# Mutational analysis of a minibinder against a BON domain-containing protein

The target was a bacterial BON domain-containing protein.

Target sequence: MAGPIDLEVNRQVRKILIRHWIDLGRVLFRSVQGSVTVRGTLERIAGVSEPLTPTIVATIFFELKRAPDVRRLTVDLTNWKEEAGNWKRVEASDITPAAPPSTGVGGTYRIADSTP

Starting minibinder: SSSREERRKKIKELMSRIKKKFYRSFREARRRRLLGEDEDEDDEAFFEEEGEDLIEAFEEIEKELLAD

In silico complex, binder last:
């Protein structure tokens, strides 16, 4: 159950992601008592000239870890993986579509049916 | 400088795009919940507050980016 500090944590997480032009419709995040979980696909919105790099991804999560009241950060992305302290883009052949136990996601939505 | 003006125009363009994308998705998710397709009640209060916080976050970040 999310408490009052989790609303502020979610606000800070949201601002960090927006500053980096992250598509909030493809990433799922939630804070519960300061434990932040980030899942889904980490991508920038269309029109951003520089794509995500391992350095930018590392910067994003560094900022998340040092945000006030963030006690723990768990990252489970489909397109990025941390190996030996470095971020690497996951190749398509290595992507495993997991059926995560917690499919209910607060504070996140998907753009499932885009209408022109 | 002209490069600063191009940067400001790009920031405004990207901000408009990200806002439209998330406002549309936010309205769709709210509609589904009102129609009973989504039974996660803990998200209802969080959902309403998130809408206001999202608008504020977009405006704050845009102001910050344009000030420089």

All structures and binding outcomes described here were predicted from models of the complex, not measured.

## Helix 1 and the contacts of helix 3

Trial 1 introduced I11F+I18V+E28D+E64P into the starting design, the initial baseline. Binder I11 grazed target W21, binder I18 rested on target I45, E28 had no stable contact, and E64 formed a salt bridge with target R19. The combination was predicted to hurt binding severely, and no reliable pose emerged. Proline may have disrupted helix 3, although no mutation was isolated.

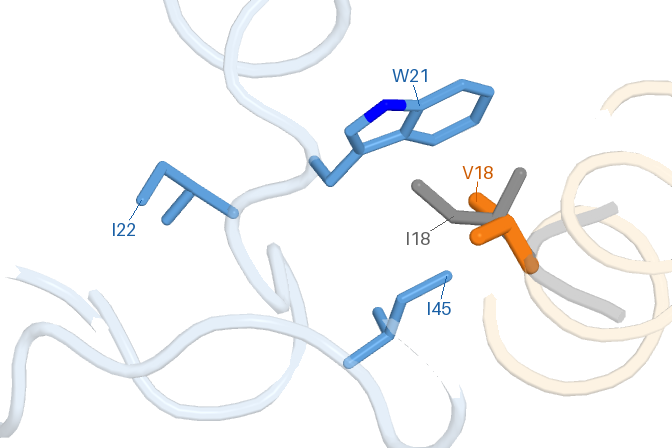
I18V overlaid on the earlier pose near target W21, I22 and I45, with the old side chain gray, the new one orange and target residues blue. These views use one predicted model apiece and draw its polar contacts as dashes; the text follows the consensus of the predictions, so the two can differ.

Trial 2 tested M15A+A29P+D43E+E60N. Binder M15 lay against target W21 and E60 paired with target K15, while A29 brushed target Y109 and D43 brushed target R30 and V105. Versus the baseline, the variant was predicted to be a far weaker binder. It had no credible pose. A proline in helix 1, reduced hydrophobic bulk and the missing charge were all possible causes.

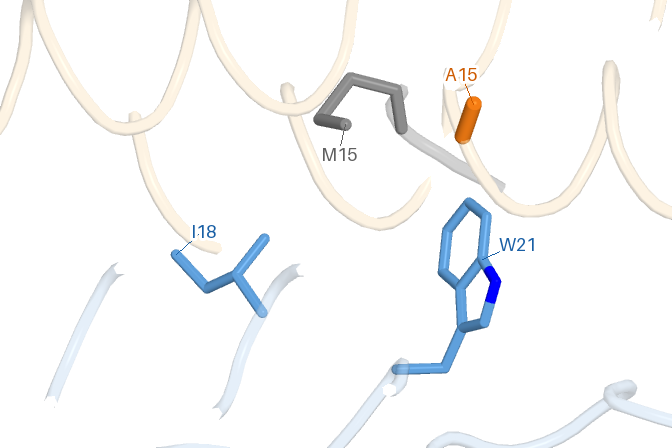
M15A beside target I18 and W21.

Trial 3 made the single mutation R17L. The arginine leaned on target A46 and hydrogen-bonded to its backbone. As a result of the mutation, predicted affinity was neither gained nor lost. Leucine only skimmed target I45 and G47, but in the shifted pose binder E56 paired with target R11. The hydrogen bond was apparently dispensable, or compensated by this salt bridge.

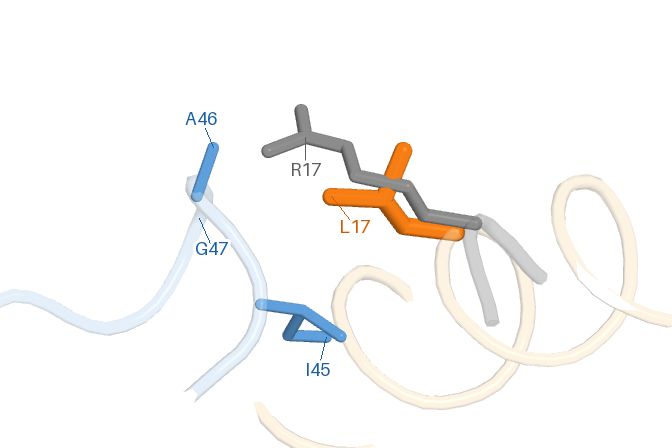
R17L beside target I45, A46 and G47.

## Helix 2 and its surroundings

Trial 4 concerned F46Y, in helix 2, where phenylalanine packed against target L7. The mutation was predicted to help binding and entered the baseline. Tyrosine retained L7 and reached target G3, and the pose shifted to bring binder E50 against L7 too. Keeping the ring while adding a polar tip may have suited this part of the surface.

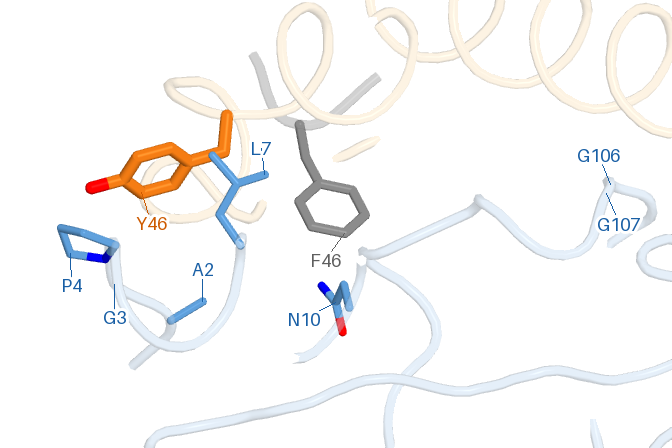
F46Y among target A2, G3, P4, L7, N10, G106 and G107.

Trial 5 combined R33P+Y46F+I61R. Binder R33 had no lasting contact, Y46 rested on target G3 and L7, and I61 lay against target K15, I18 and R19. The variant was predicted to bind far more weakly than the baseline and could not be placed reliably. Reverting to the original phenylalanine seemed insufficient to explain this. A helical proline, or an arginine facing positive target residues, was more suspect.

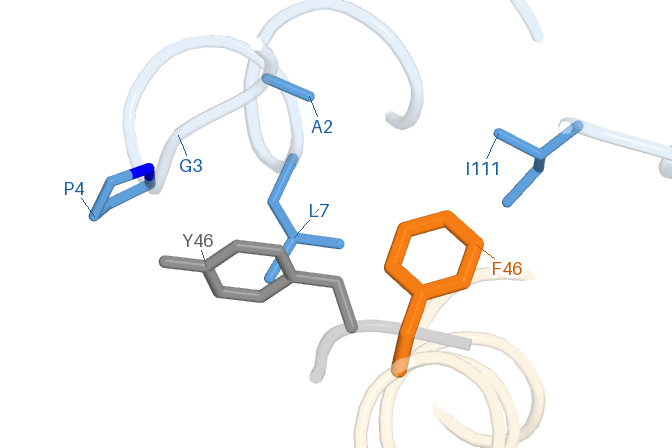
Y46F overlaid on the earlier pose near target A2, G3, P4, L7 and I111.

Trial 6 introduced Y46M+E49L+E50V+L65A. Binder Y46 contacted target G3 and L7, E49 grazed L7, and L65 covered target W21. Binder E50 touched target L7, hydrogen-bonded to N10 and paired with R14. With these mutations, much of the predicted affinity was lost, and no dependable pose remained. Losing the ring, the acidic groups or the cover over W21 could each have contributed.

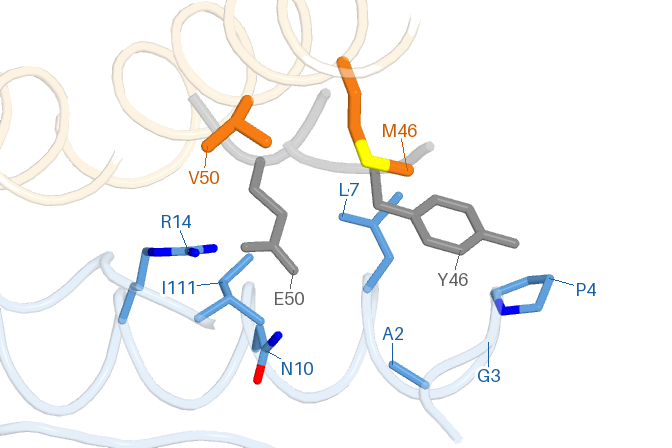
Y46M and E50V overlaid on the earlier pose near target A2, G3, P4, L7, N10, R14 and I111.

Trial 7 examined I18L+E28D+R33E+E50L. Binder I18 nestled against target I18, W21 and I45, and E50 engaged target L7, N10 and R14. Neither E28 nor R33 held a stable contact. The set was predicted to hurt binding greatly, again leaving the pose unresolved. Like valine before it, leucine at position 50 could not hydrogen-bond through its side chain, a plausible but unisolated cause.

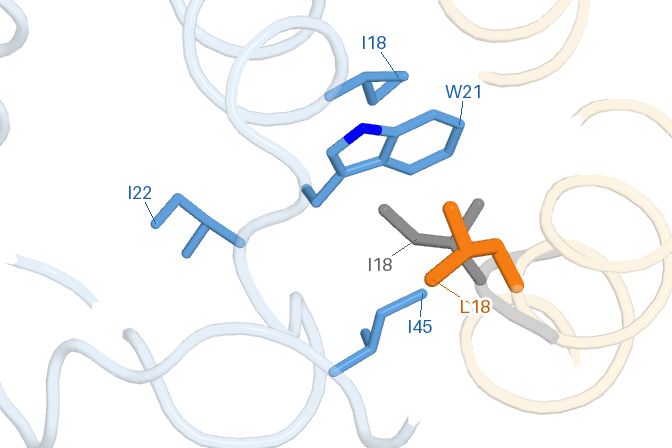
I18L overlaid on the earlier pose near target I18, W21, I22 and I45.

Trial 8 tested R32L+E50Q+F58V. Binder R32 brushed target V105, E50 engaged target L7, N10 and R14, and F58 packed against target I18 and L24. Versus the baseline, this was predicted to be the weaker binder. In a shifted pose, L32 made no stable contact, Q50 kept a hydrogen bond to target R14, and V58 scarcely reached target I18. Valine was probably too small to replace the ring, though the lost salt bridge may also have mattered.

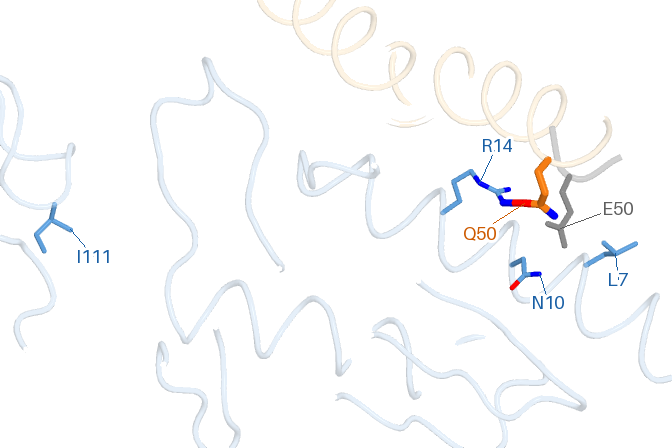
E50Q among target L7, N10, R14 and I111.

## Helix 1 and the target's loops

Trial 9 combined K10L+R17L+K21R. Binder K10 and R17 hydrogen-bonded to the backbone of target G47 and A46, respectively, and K21 paired with target D23. As a result of the mutations, predicted affinity fell. L10 lost contact, L17 only grazed target I45 and A46, and R21 retained D23 but approached the like-charged target R26. The pose shifted, taking binder E50 off target L7. Since R17L alone was neutral, losing both backbone hydrogen bonds may have been more than the interface could absorb.

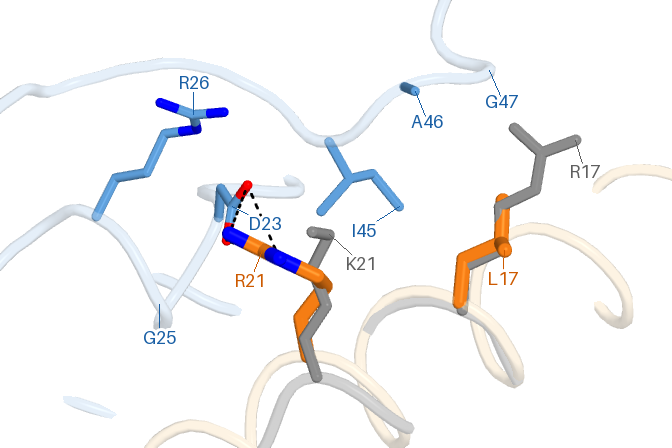
K21R and R17L near target D23, G25, R26, I45, A46 and G47.

Trial 10 introduced L14T+A29I+F47E+I61M. Binder L14 sat among target W21, I45, G47 and V48, and I61 against target K15, I18 and R19. A29 had no stable contact, and F47 brushed target Y109. These mutations were predicted to hurt binding severely, and no trustworthy pose was found. Small, polar threonine seemed a poor match for the hydrophobic patch around position 14, but its effect was not separable.

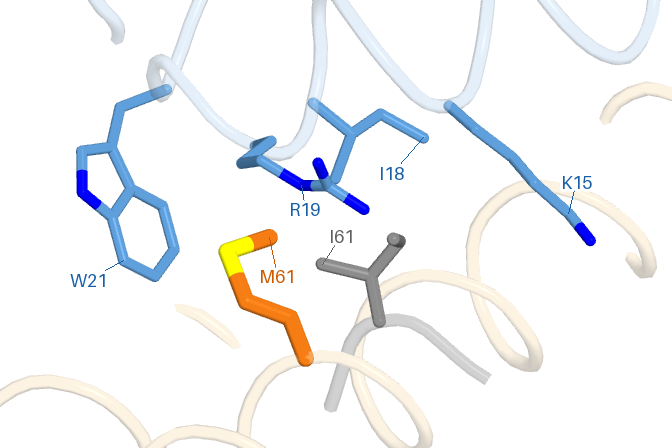
I61M beside target K15, I18, R19 and W21.

Trial 11 tested L14R+F26N+D40E. Binder L14 occupied that same patch, F26 grazed target Y109, and D40 had no lasting partner. The variant was predicted to be a weaker binder than the baseline. It adopted a different pose, in which binder R14 and N26 made no stable contact and E40 paired with target R30. The patch probably accommodated a charged side chain poorly.

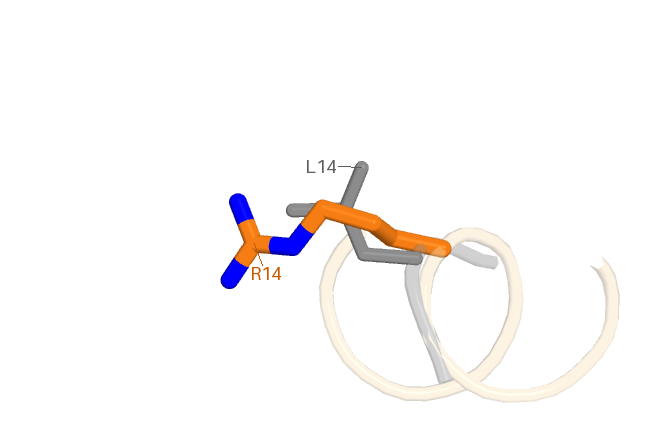
L14R with the old binder overlaid on the new pose, and no target residue close enough to draw.

Trial 12 isolated K21R, where lysine lay against target D23 and formed a salt bridge with it. Predicted affinity was essentially unchanged by the mutation. Arginine kept both interactions but came near target R26. As the pose shifted, binder D53 paired with target R14 and binder E50 left target L7. Either basic residue evidently served D23, which made K21R an unlikely sole cause of the decline in trial 9.

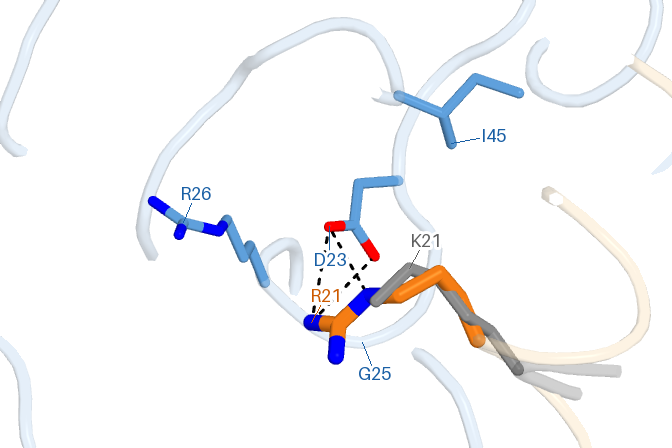
K21R beside target D23, G25, R26 and I45.

## The target's basic helix and neighboring surfaces

Trial 13 examined I18L+D53N+I61V+E64S. Binder I18 contacted target I18, W21 and I45, and I61 contacted target K15, I18 and R19. Binder D53 and E64 paired with target R11 and R19, respectively. The combination was predicted to leave binding about the same, so the baseline stood. Binder L18 lost W21, V61 kept its partners, N53 skimmed target L7, R11 and R14, and S64 lost contact, while E50 gained packing against target N10. The two salt bridges appeared expendable here, and the hydrophobic substitutions tolerable.

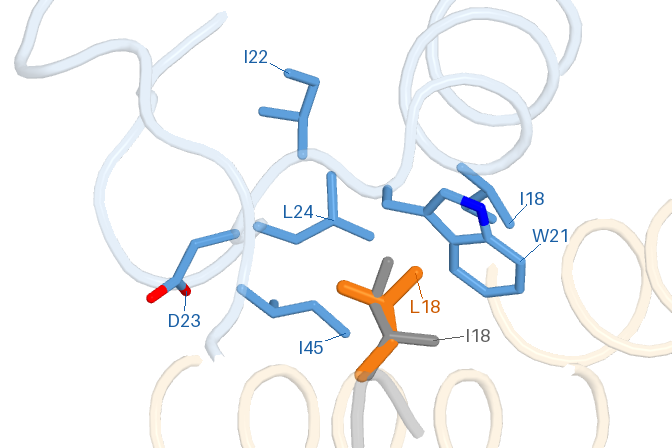
I18L among target I18, W21, I22, D23, L24 and I45.

Trial 14 combined F22Y+E50Q+D53N+A57D. Binder F22 had no stable contact in the baseline, E50 engaged target L7, N10 and R14, D53 paired with target R11, and A57 grazed target K15 and I18. Versus the baseline, the variant was predicted to be the stronger binder, and all four mutations were carried forward.

D57 formed salt bridges with target R11, R14 and K15. N53 hydrogen-bonded to target R11, Y22 packed against target R14 and L24, and Q50 only brushed R14. In the shifted pose, binder Y46 gained target N10, R30 and a hydrogen bond to the S31 backbone, while L54 left target R14. An acid set within the basic cluster may have outweighed the charges removed at 50 and 53, although no variant isolated it.

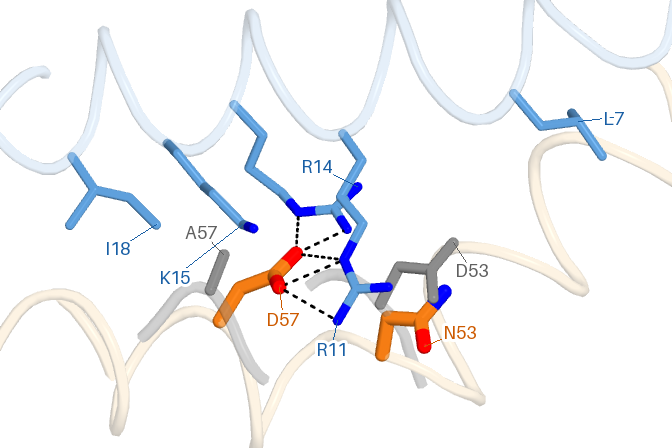
A57D and D53N near target L7, R11, R14, K15 and I18.

Trial 15 made the mutation E49P in helix 2, where glutamate now rested on target L7 and paired with target R14. As a result, predicted affinity dropped sharply. Proline made no stable contact, and the pose shifted. Binder Y46 exchanged target A2, L7 and N10 for L28, while binder M15 reached target I18 and binder I18 reached target L24. Proline removed the salt bridge and probably distorted the helix carrying Y46.

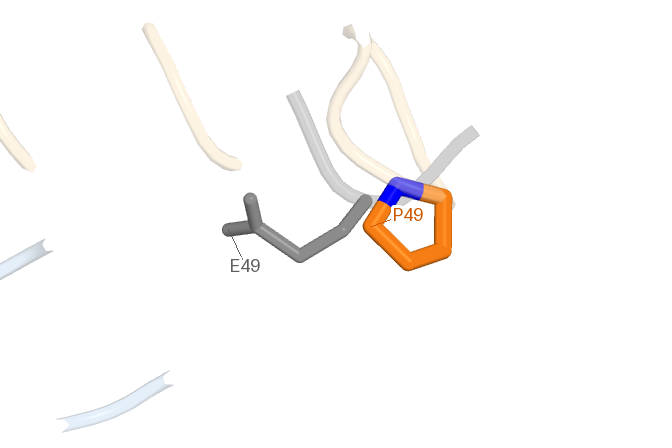
E49P with the old binder overlaid on the new pose, and no target residue near enough to draw.

Trial 16 introduced R17Y+I18L+E56L+E60S. Binder R17 hydrogen-bonded to the target A46 backbone, binder I18 contacted target I18, W21 and I45, and E56 and E60 paired with target R11 and K15, respectively. The set was predicted to hurt binding greatly and yielded no reliable pose. Because positions 17 and 18 had each tolerated leucine, the loss of both acids or the bulk of tyrosine seemed the likelier cause.

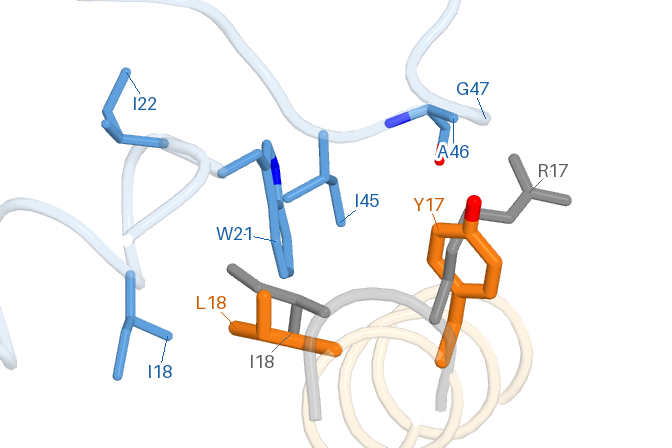
I18L and R17Y overlaid on the earlier pose near target I18, W21, I22, I45, A46 and G47.

Trial 17 tested K21R+D43E+I61V. Binder K21 paired with target D23, D43 brushed target R30, and I61 lay against target K15, I18 and R19. Versus the baseline, this was predicted to be the stronger binder, and it was adopted. R21 and V61 retained their partners, whereas E43 had none. The pose shifted, bringing binder M15, S25 and Y46 against target I18, G25 and L28, respectively. Binder Y22 left target R14, and Y46 left target A2 and L7. The mutated residues' own contacts did not explain the gain, which may have come from this reseating.

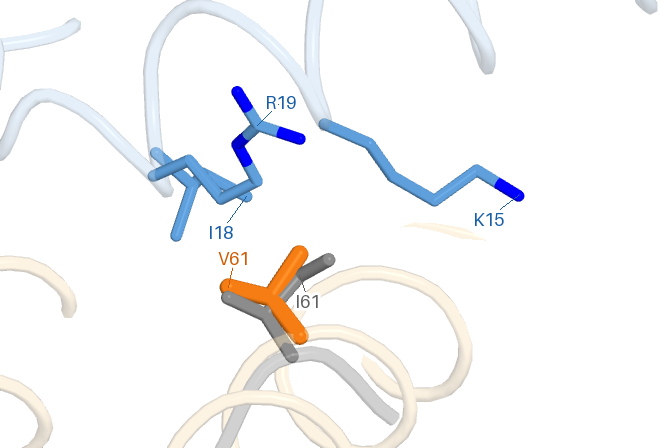
I61V beside target K15, I18 and R19.

## The interface the predictions favored

The best design carried K21R+F22Y+D43E+F46Y+E50Q+D53N+A57D+I61V. It was predicted to bind far better than the starting design, with a confidently modeled interface.

Final sequence: SSSREERRKKIKELMSRIKKRYYRSFREARRRRLLGEDEDEDEEAYFEEQGENLIEDFEEVEKELLAD

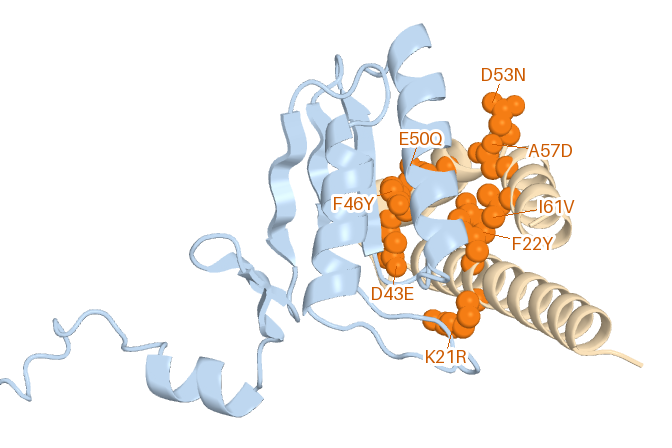
The final complex, with the target pale blue, the binder pale orange and side chains differing from the start as orange spheres.

The predictions favored a hydrophobic center, with binder L14, M15, I18, F58, V61 and L65 covering target I18, W21, L24, I45 and V48. Beside it, target R11, R14 and K15 were best met by acids at binder positions 56, 57 and 60, with neutral amides acceptable at 50 and 53.

At the edges, the models favored lysine or arginine at binder position 21 for target D23, and at least one backbone hydrogen bond from binder K10 or R17 to the target's A46–G47 loop. Tyrosine at binder position 46, the only gain isolated by a single mutation, ended up against target L28 and the F29 backbone, with binder E49 paired to target R30.

The predictions disfavored proline within the helices. They also argued against polar residues at binder position 14, much smaller ones at 15, 58 or 65, hydrophobic ones at 50 and positive charge at 61, although these warnings rested on combined mutations.